The target was the protein GrpE from Methanosarcinaceae: MADGPENCEDLDSTQVDEGNVKESPSEDEAVELRDKLLRLTAEFDNFRKRSIREKEEYRKFAIEQMVIELLEVYDNFERALESAKQTDDISSVIKGVEMVFKQFAGILEKQGLQKIECKGAEFDPYLHEAMMHVDHPDHDDNTVVDVCKPGYYLHSKVIRPAMVTVSKKSDK

The starting design was a 78-residue minibinder: GSSERRRRLIKRLEEISEIMKELMKKEDPSEEDVDRAFDRLERIIEELKDDFSEEALEEFREILELARELFRELARMR

Structure prediction before any mutation:
């Protein structure tokens, strides 16, 4: 064992103020350990950056696939519109449009685009953004009381937090 | 009349179709382009109140809001 990087221990003539210094590696061993640490740190950082990049690429691909499915909804809307031009039955046109919108909602939901359910839940800063706090006798502190603007997930990522009113347990 | 109401409805649907086409045709829309398109769509949806129930209109509004957020997310990606 040799000297460490800091308050080390080859003491002599004077009272040692080193505190609890353990056996340290030699100077050559300290340099080797430092070099290994720097290399491992760099490798970890490179892996971390690569992992973040791969996650973003997957997410981008998933969104692009959803847009491709939305082109089918557009095509069906166009088809319903052309059919509507050839009928005098306004009821039939209305129902055709409602069917296309339901298809649209179904595709969005199937692809993991979902509303964040908030009311009565504990406030979570990853899911919610507090617009204001209110005193509410019927709710525990830090509880979502109202939803001012809905929030959404896409593939388990929050793409917009819900904007909410949060209860505040002030003074009883 | 009924014929006039139908004609107005079809015109509103044609406007919706054109806005959707413009948005999908644009190769790299900005968030501003997305918001502009969806603001127009939402205004047209409000003009459909004579033809659709309030329940249906609320569903349409929610769907458009979801779609807006999807296209905004696409615009944020590069």

The site was a largely helical surface of GrpE with a few strands alongside. In the starting model, the binder's helix 1 lay along a hydrophobic stretch that included target Y74, F77, L81 and I90. Helix 3 covered target F101, F104 and L108, and reached Y152, K157 and R160 on the strands. All structures and effects here were computed, and none was measured by experiment. Each variant was built on the best design so far, which we will call the template.

We began with E73A in helix 3. The glutamate had formed salt bridges with target R59 and K157 and rested against I159. So, the E73A variant versus the template: they were predicted to bind about the same. Alanine only grazed target L154, while binder L74 picked up target M66. The two salt bridges apparently added little, perhaps because water competes well for such charges. The template stayed.

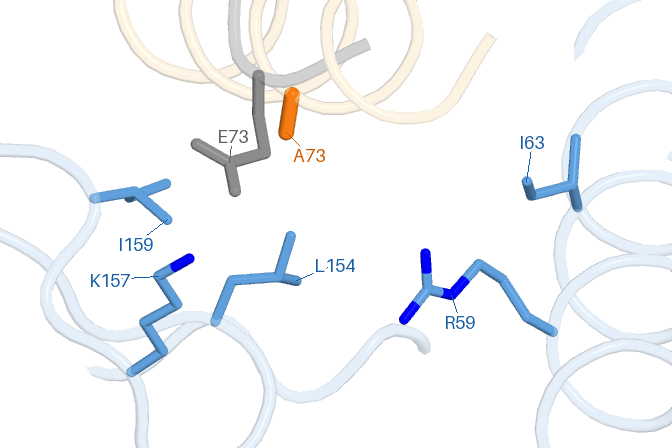
E73A is shown near target R59, K157 and I159, with the old side chain gray, the new one orange and target residues blue. These views use one predicted model apiece and draw its polar contacts as dashes; the text follows the consensus of the predictions, so the two can differ.

Next came R6L in helix 1, where the arginine had hydrogen-bonded to the backbone of target A84, K85 and T87 and leaned on T87 and D88. Against the target, the R6L form was predicted to perform on a par with the template. Leucine lay against target D88, I90 and V93, so hydrophobic contact may have made up for the lost hydrogen bonds. It was not adopted here.

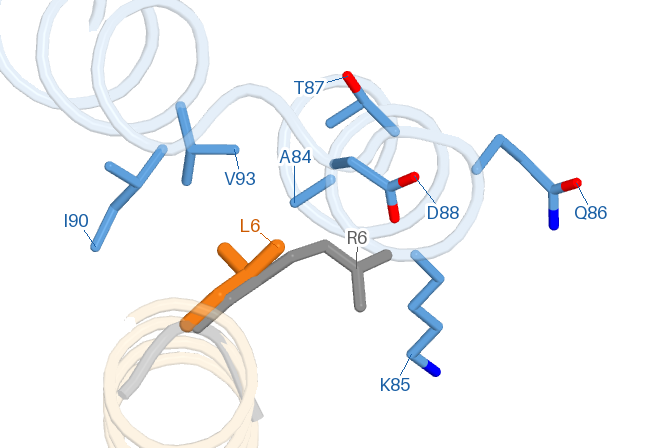
R6L is shown with target A84, K85, T87, D88, I90 and V93.

M24K, further along helix 1, replaced a methionine that touched target L71 and Y74. Computationally, the binder carrying M24K bound comparably to the template. Lysine reached the same two residues, probably because its long carbon stem can stand in for methionine. The template was unchanged.

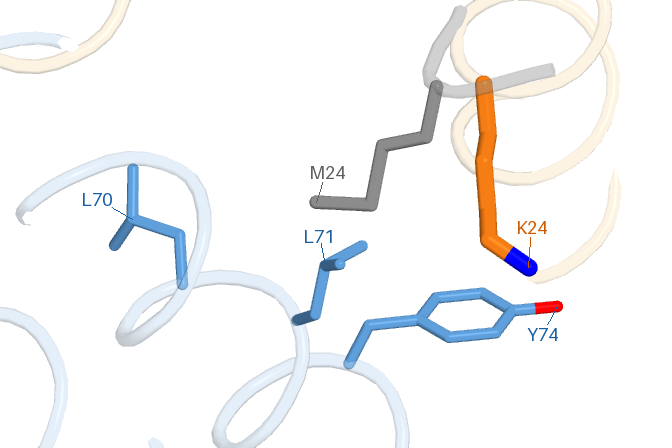
M24K is shown beside target L70, L71 and Y74.

E69D shortened a helix 3 glutamate that lay against target Y152 and R160 and formed a salt bridge with R160. So, E69D versus the template: the variant was predicted to bind more weakly. Aspartate kept the salt bridge and touched target I159, but lost the close fit against Y152 and R160. Charge alone seemed insufficient here, and the glutamate stayed.

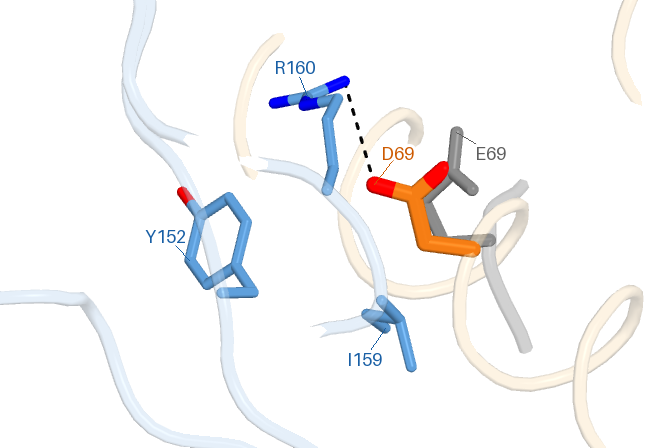
E69D is shown with target Y152, I159 and R160.

We then had F52L, E65A and A67G together. F52, in a binder loop, had covered target I94, V97 and E98. In helix 3, E65 had touched target Y152 and paired with R160, and A67 had met F104. Against the target, this form was predicted to perform about as well as the template. Leucine retained only I94, and the alanine and glycine made just glancing contact. Binder L9 shifted from target I90 to I94 and binder F60 reached V97, which may have compensated. None of the three was kept.

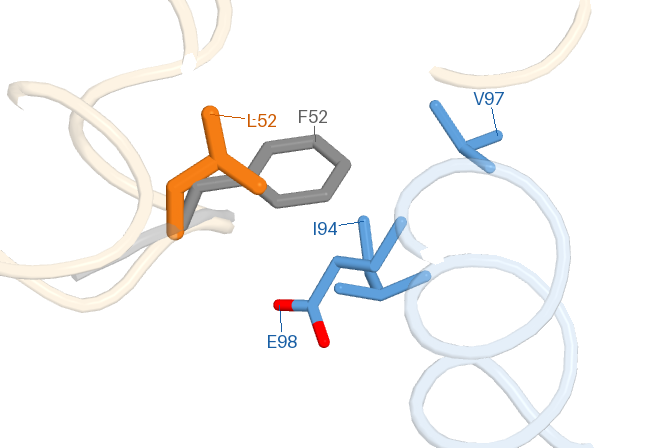
F52L is shown with target I94, V97 and E98.

Another variant combined L9M, E14A and E69K. In helix 1, L9 had sat on target I90 and V93, while E14 had touched L81 and formed a salt bridge with K85. E69 had been the partner of target Y152 and R160. Computationally, the binder carrying these replacements bound far less favorably than the template. Methionine added target I94, but alanine scarcely reached L81 and lysine found no stable contact. The salt bridges from binder E62 and E73 to target K115 and K157 also disappeared. A positive charge near R160 was a plausible culprit, though the three effects could not be separated. All were discarded.

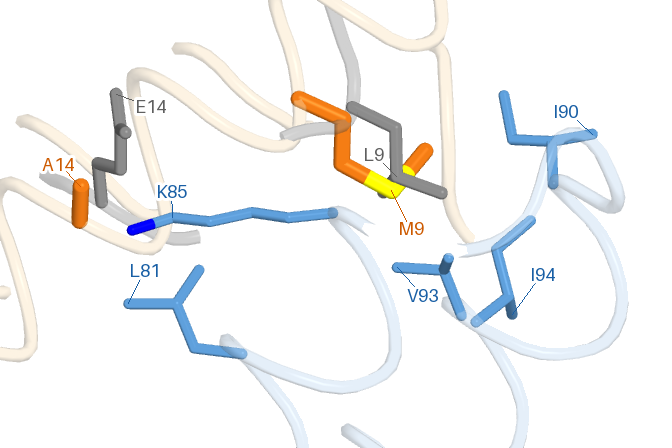
L9M and E14A are shown with target L81, K85, I90, V93 and I94.

L66M changed a helix 3 leucine nestled against target L108, L113 and Y152. So, L66M versus the template: the variant was predicted to bind more tightly. Methionine had the same three neighbors, but new contacts appeared around it. Binder E65 reached target P150, binder L74 met target M66, and binder M77 made a backbone hydrogen bond with target R59. The flexible, unbranched side chain may have let the helix settle more comfortably. This variant became the template.

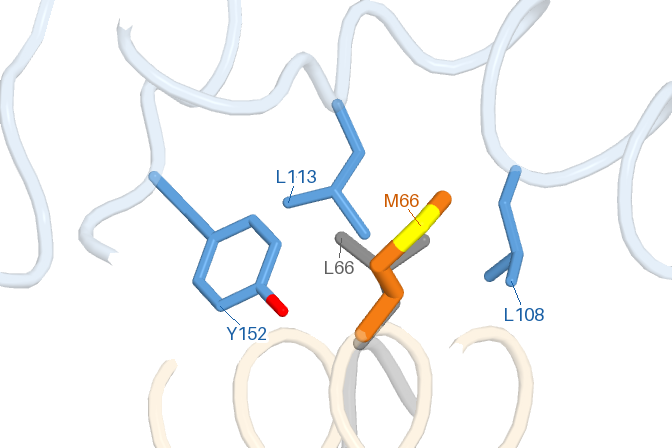
L66M is shown with target L108, L113 and Y152.

On that background came R6L, L9F and E65D. R6 had hydrogen-bonded to the backbone of target A84, K85 and T87, L9 had touched I90 and V93, and E65 had contacted P150 and Y152 while pairing with R160. Against the target, this form was predicted to perform better than the template. Leucine lay on target D88 and I90, and phenylalanine spanned I90, V93, I94 and V97. Aspartate kept the R160 salt bridge and added a hydrogen bond to Y152, while binder I45 reached target F101. Broader hydrophobic coverage and the new hydrogen bond were both plausible contributors, but neither was tested alone. All three replacements entered the template.

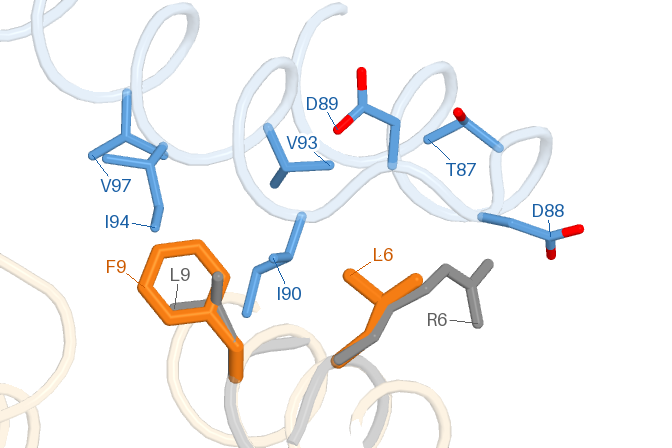
R6L and L9F are shown with target D88, I90, V93, I94 and V97.

E69V returned to the glutamate that lay on target Y152 and paired with R160. Computationally, the binder carrying E69V bound unfavorably compared with the template. Valine touched target Y152, I159 and R160 but could form no salt bridge. Taken with the aspartate result, this suggested that the position needed both charge and reach. E69 was retained.

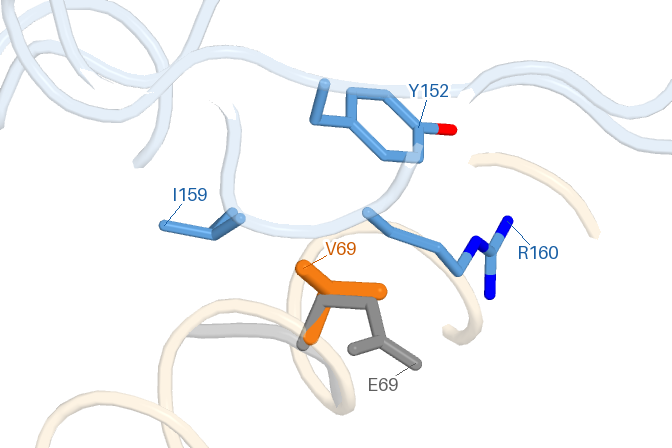
E69V is shown with target Y152, I159 and R160.

R78Q altered the binder's C-terminal residue, which had leaned on target I63. So, R78Q versus the template: the two were predicted to bind about equally. Glutamine only brushed target R59 and I63, suggesting that this peripheral contact mattered little. The template stood.

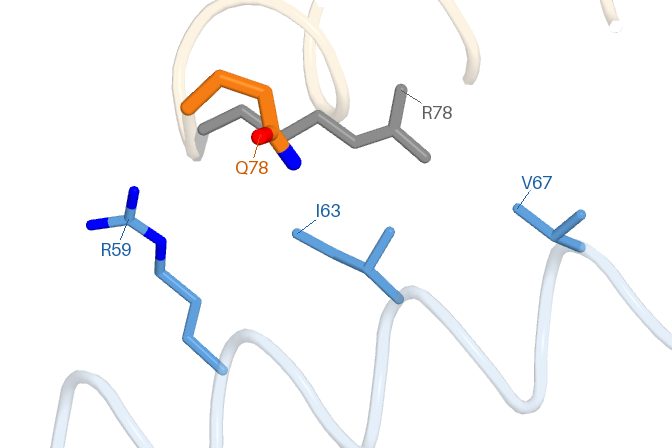
R78Q is shown near target R59, I63 and V67.

S3P, at the start of helix 1, replaced a serine with no lasting target contact. Against the target, the S3P form was predicted to perform on a par with the template. Proline made no stable contact either, and a helix's first turn often tolerates it. It was not carried forward.

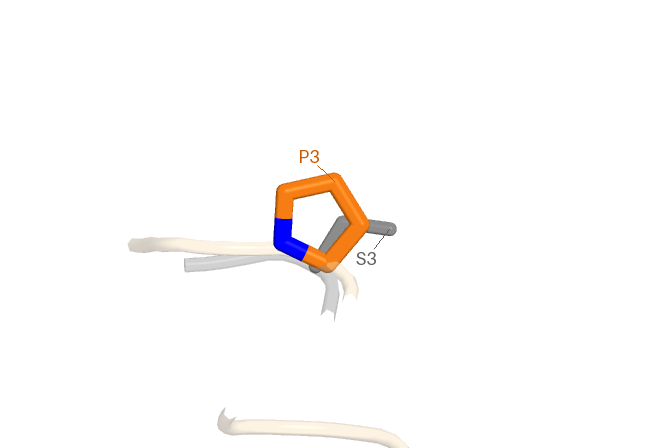
S3P is shown with no target residue close enough to be drawn.

R5I, M24F and M66F then arrived together. Binder R5 had touched target I90, binder M24 had met target L70 and L71, and binder M66 had sat against target L108, L113 and Y152. Computationally, this binder bound much less favorably than the template. Isoleucine barely reached I90, while the phenylalanines at 24 and 66 added target Y74 and K115, respectively. Elsewhere, binder F9 lost target V97, and binder I45 and L64 lost F101. The rigid rings may have pushed the binder out of position, though no single replacement could be blamed. All three were dropped.

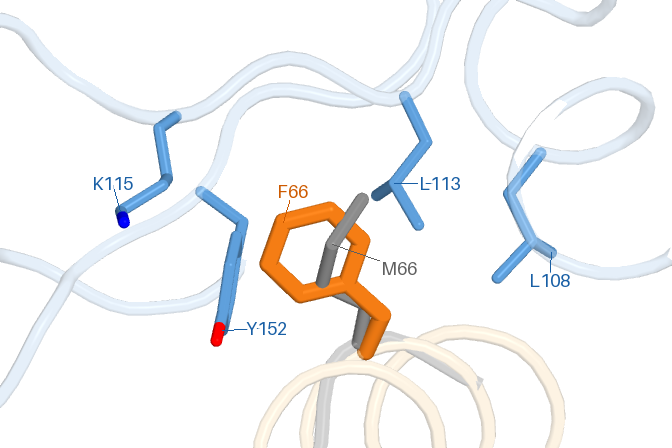
M66F is shown with target L108, L113, K115 and Y152.

The next combination was D51E, A67E and F71M. D51, in helix 2, had skimmed target I90 and I94. In helix 3, A67 had touched target F104 and L108, and F71 had rested on target L70. So, this variant versus the template: the predicted binding was about the same. E51 stayed marginal, and M71 moved to target M66. E67 kept F104 but came close to the like charge of target E69. A new salt bridge from binder D28 to target R59 may have helped offset that repulsion. The template remained as it was.

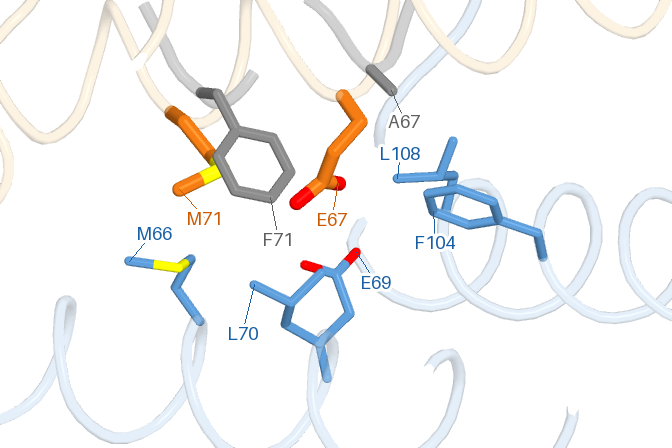
A67E and F71M are shown with target M66, E69, L70, F104 and L108.

E69W put a large aromatic residue in place of the binder glutamate that contacted target Y152 and R160. Against the target, the E69W form was predicted to perform far worse than the template. Tryptophan touched only target I159, giving up both the salt bridge and the fit against Y152. It apparently supplied neither the charge nor the shape for this spot, and was set aside.

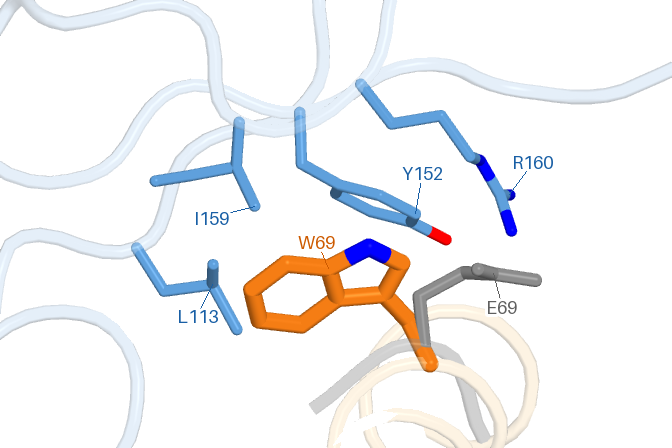
E69W is shown with target L113, Y152, I159 and R160.

L6K, A67G and R78Q made up another variant. L6 had touched target D88 and I90, A67 had met F104 and L108, and R78 had leaned on I63. Computationally, the binder carrying these replacements bound comparably to the template. Lysine kept I90, formed a salt bridge with D88 and hydrogen-bonded to the backbone of T87. Glycine barely met its neighbors, and glutamine had no stable contact. Gains and losses may have balanced, or each may have been small. None was adopted.

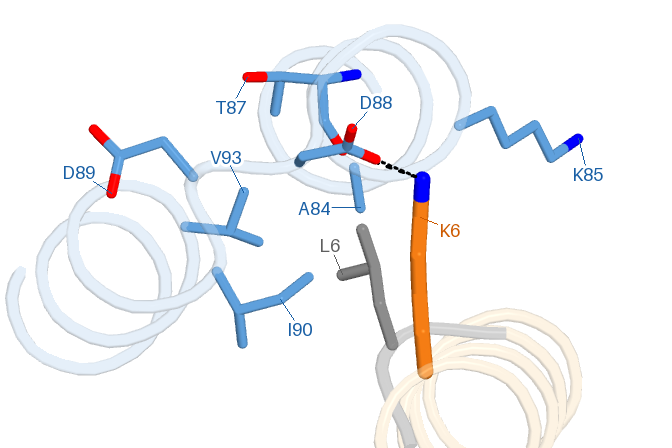
L6K is shown with target T87, D88 and I90.

M24L replaced the helix 1 methionine lying on target L70 and L71. So, M24L versus the template: they were predicted to bind about the same. Leucine kept both contacts and added target Y74, while binder K25 reached L71. As with lysine earlier, a nonpolar stretch of side chain seemed to be enough. The methionine stayed.

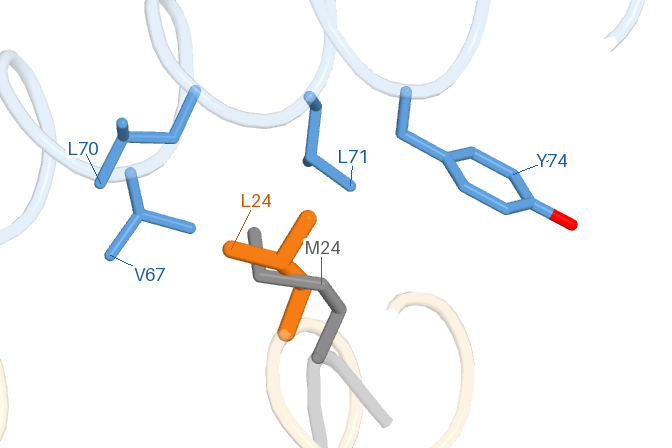
M24L is shown with target V67, L70, L71 and Y74.

The best design overall carried R6L, L9F, E65D and L66M, and was predicted to bind better than the starting design: GSSERLRRFIKRLEEISEIMKELMKKEDPSEEDVDRAFDRLERIIEELKDDFSEEALEEFREILDMARELFRELARMR

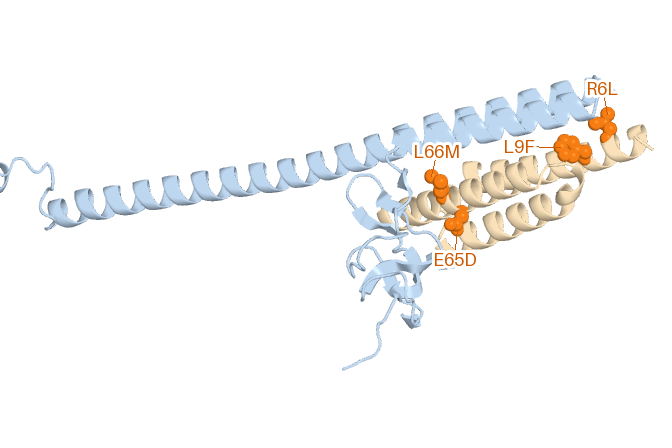
The whole final complex is shown with the target pale blue, the binder pale orange and the side chains that differ from the start as orange spheres.

What, then, did this target want? The predictions favored a broad hydrophobic face with a precisely placed acidic patch beside it. The clearest preference was for glutamate at binder position 69, long enough to lie against target Y152 while pairing with R160. At binder position 66, methionine was favored over leucine against target L108, L113 and Y152. Phenylalanine at 9, covering target I90 to V97, and aspartate at 65, engaging Y152 and R160, were favored as a set with leucine at 6. Binder L13, M20, F60 and I63 covered the target's aromatic residues Y74, F77, F101 and F104 in the model, although they were never varied.

Binder positions 3, 6, 24, 73 and 78 tolerated the single replacements tried there. The predictions argued against shortening E69 or making it hydrophobic. They also urged caution with lysine at 69 and phenylalanine at 24 or 66, each seen only in a combination that fared much worse.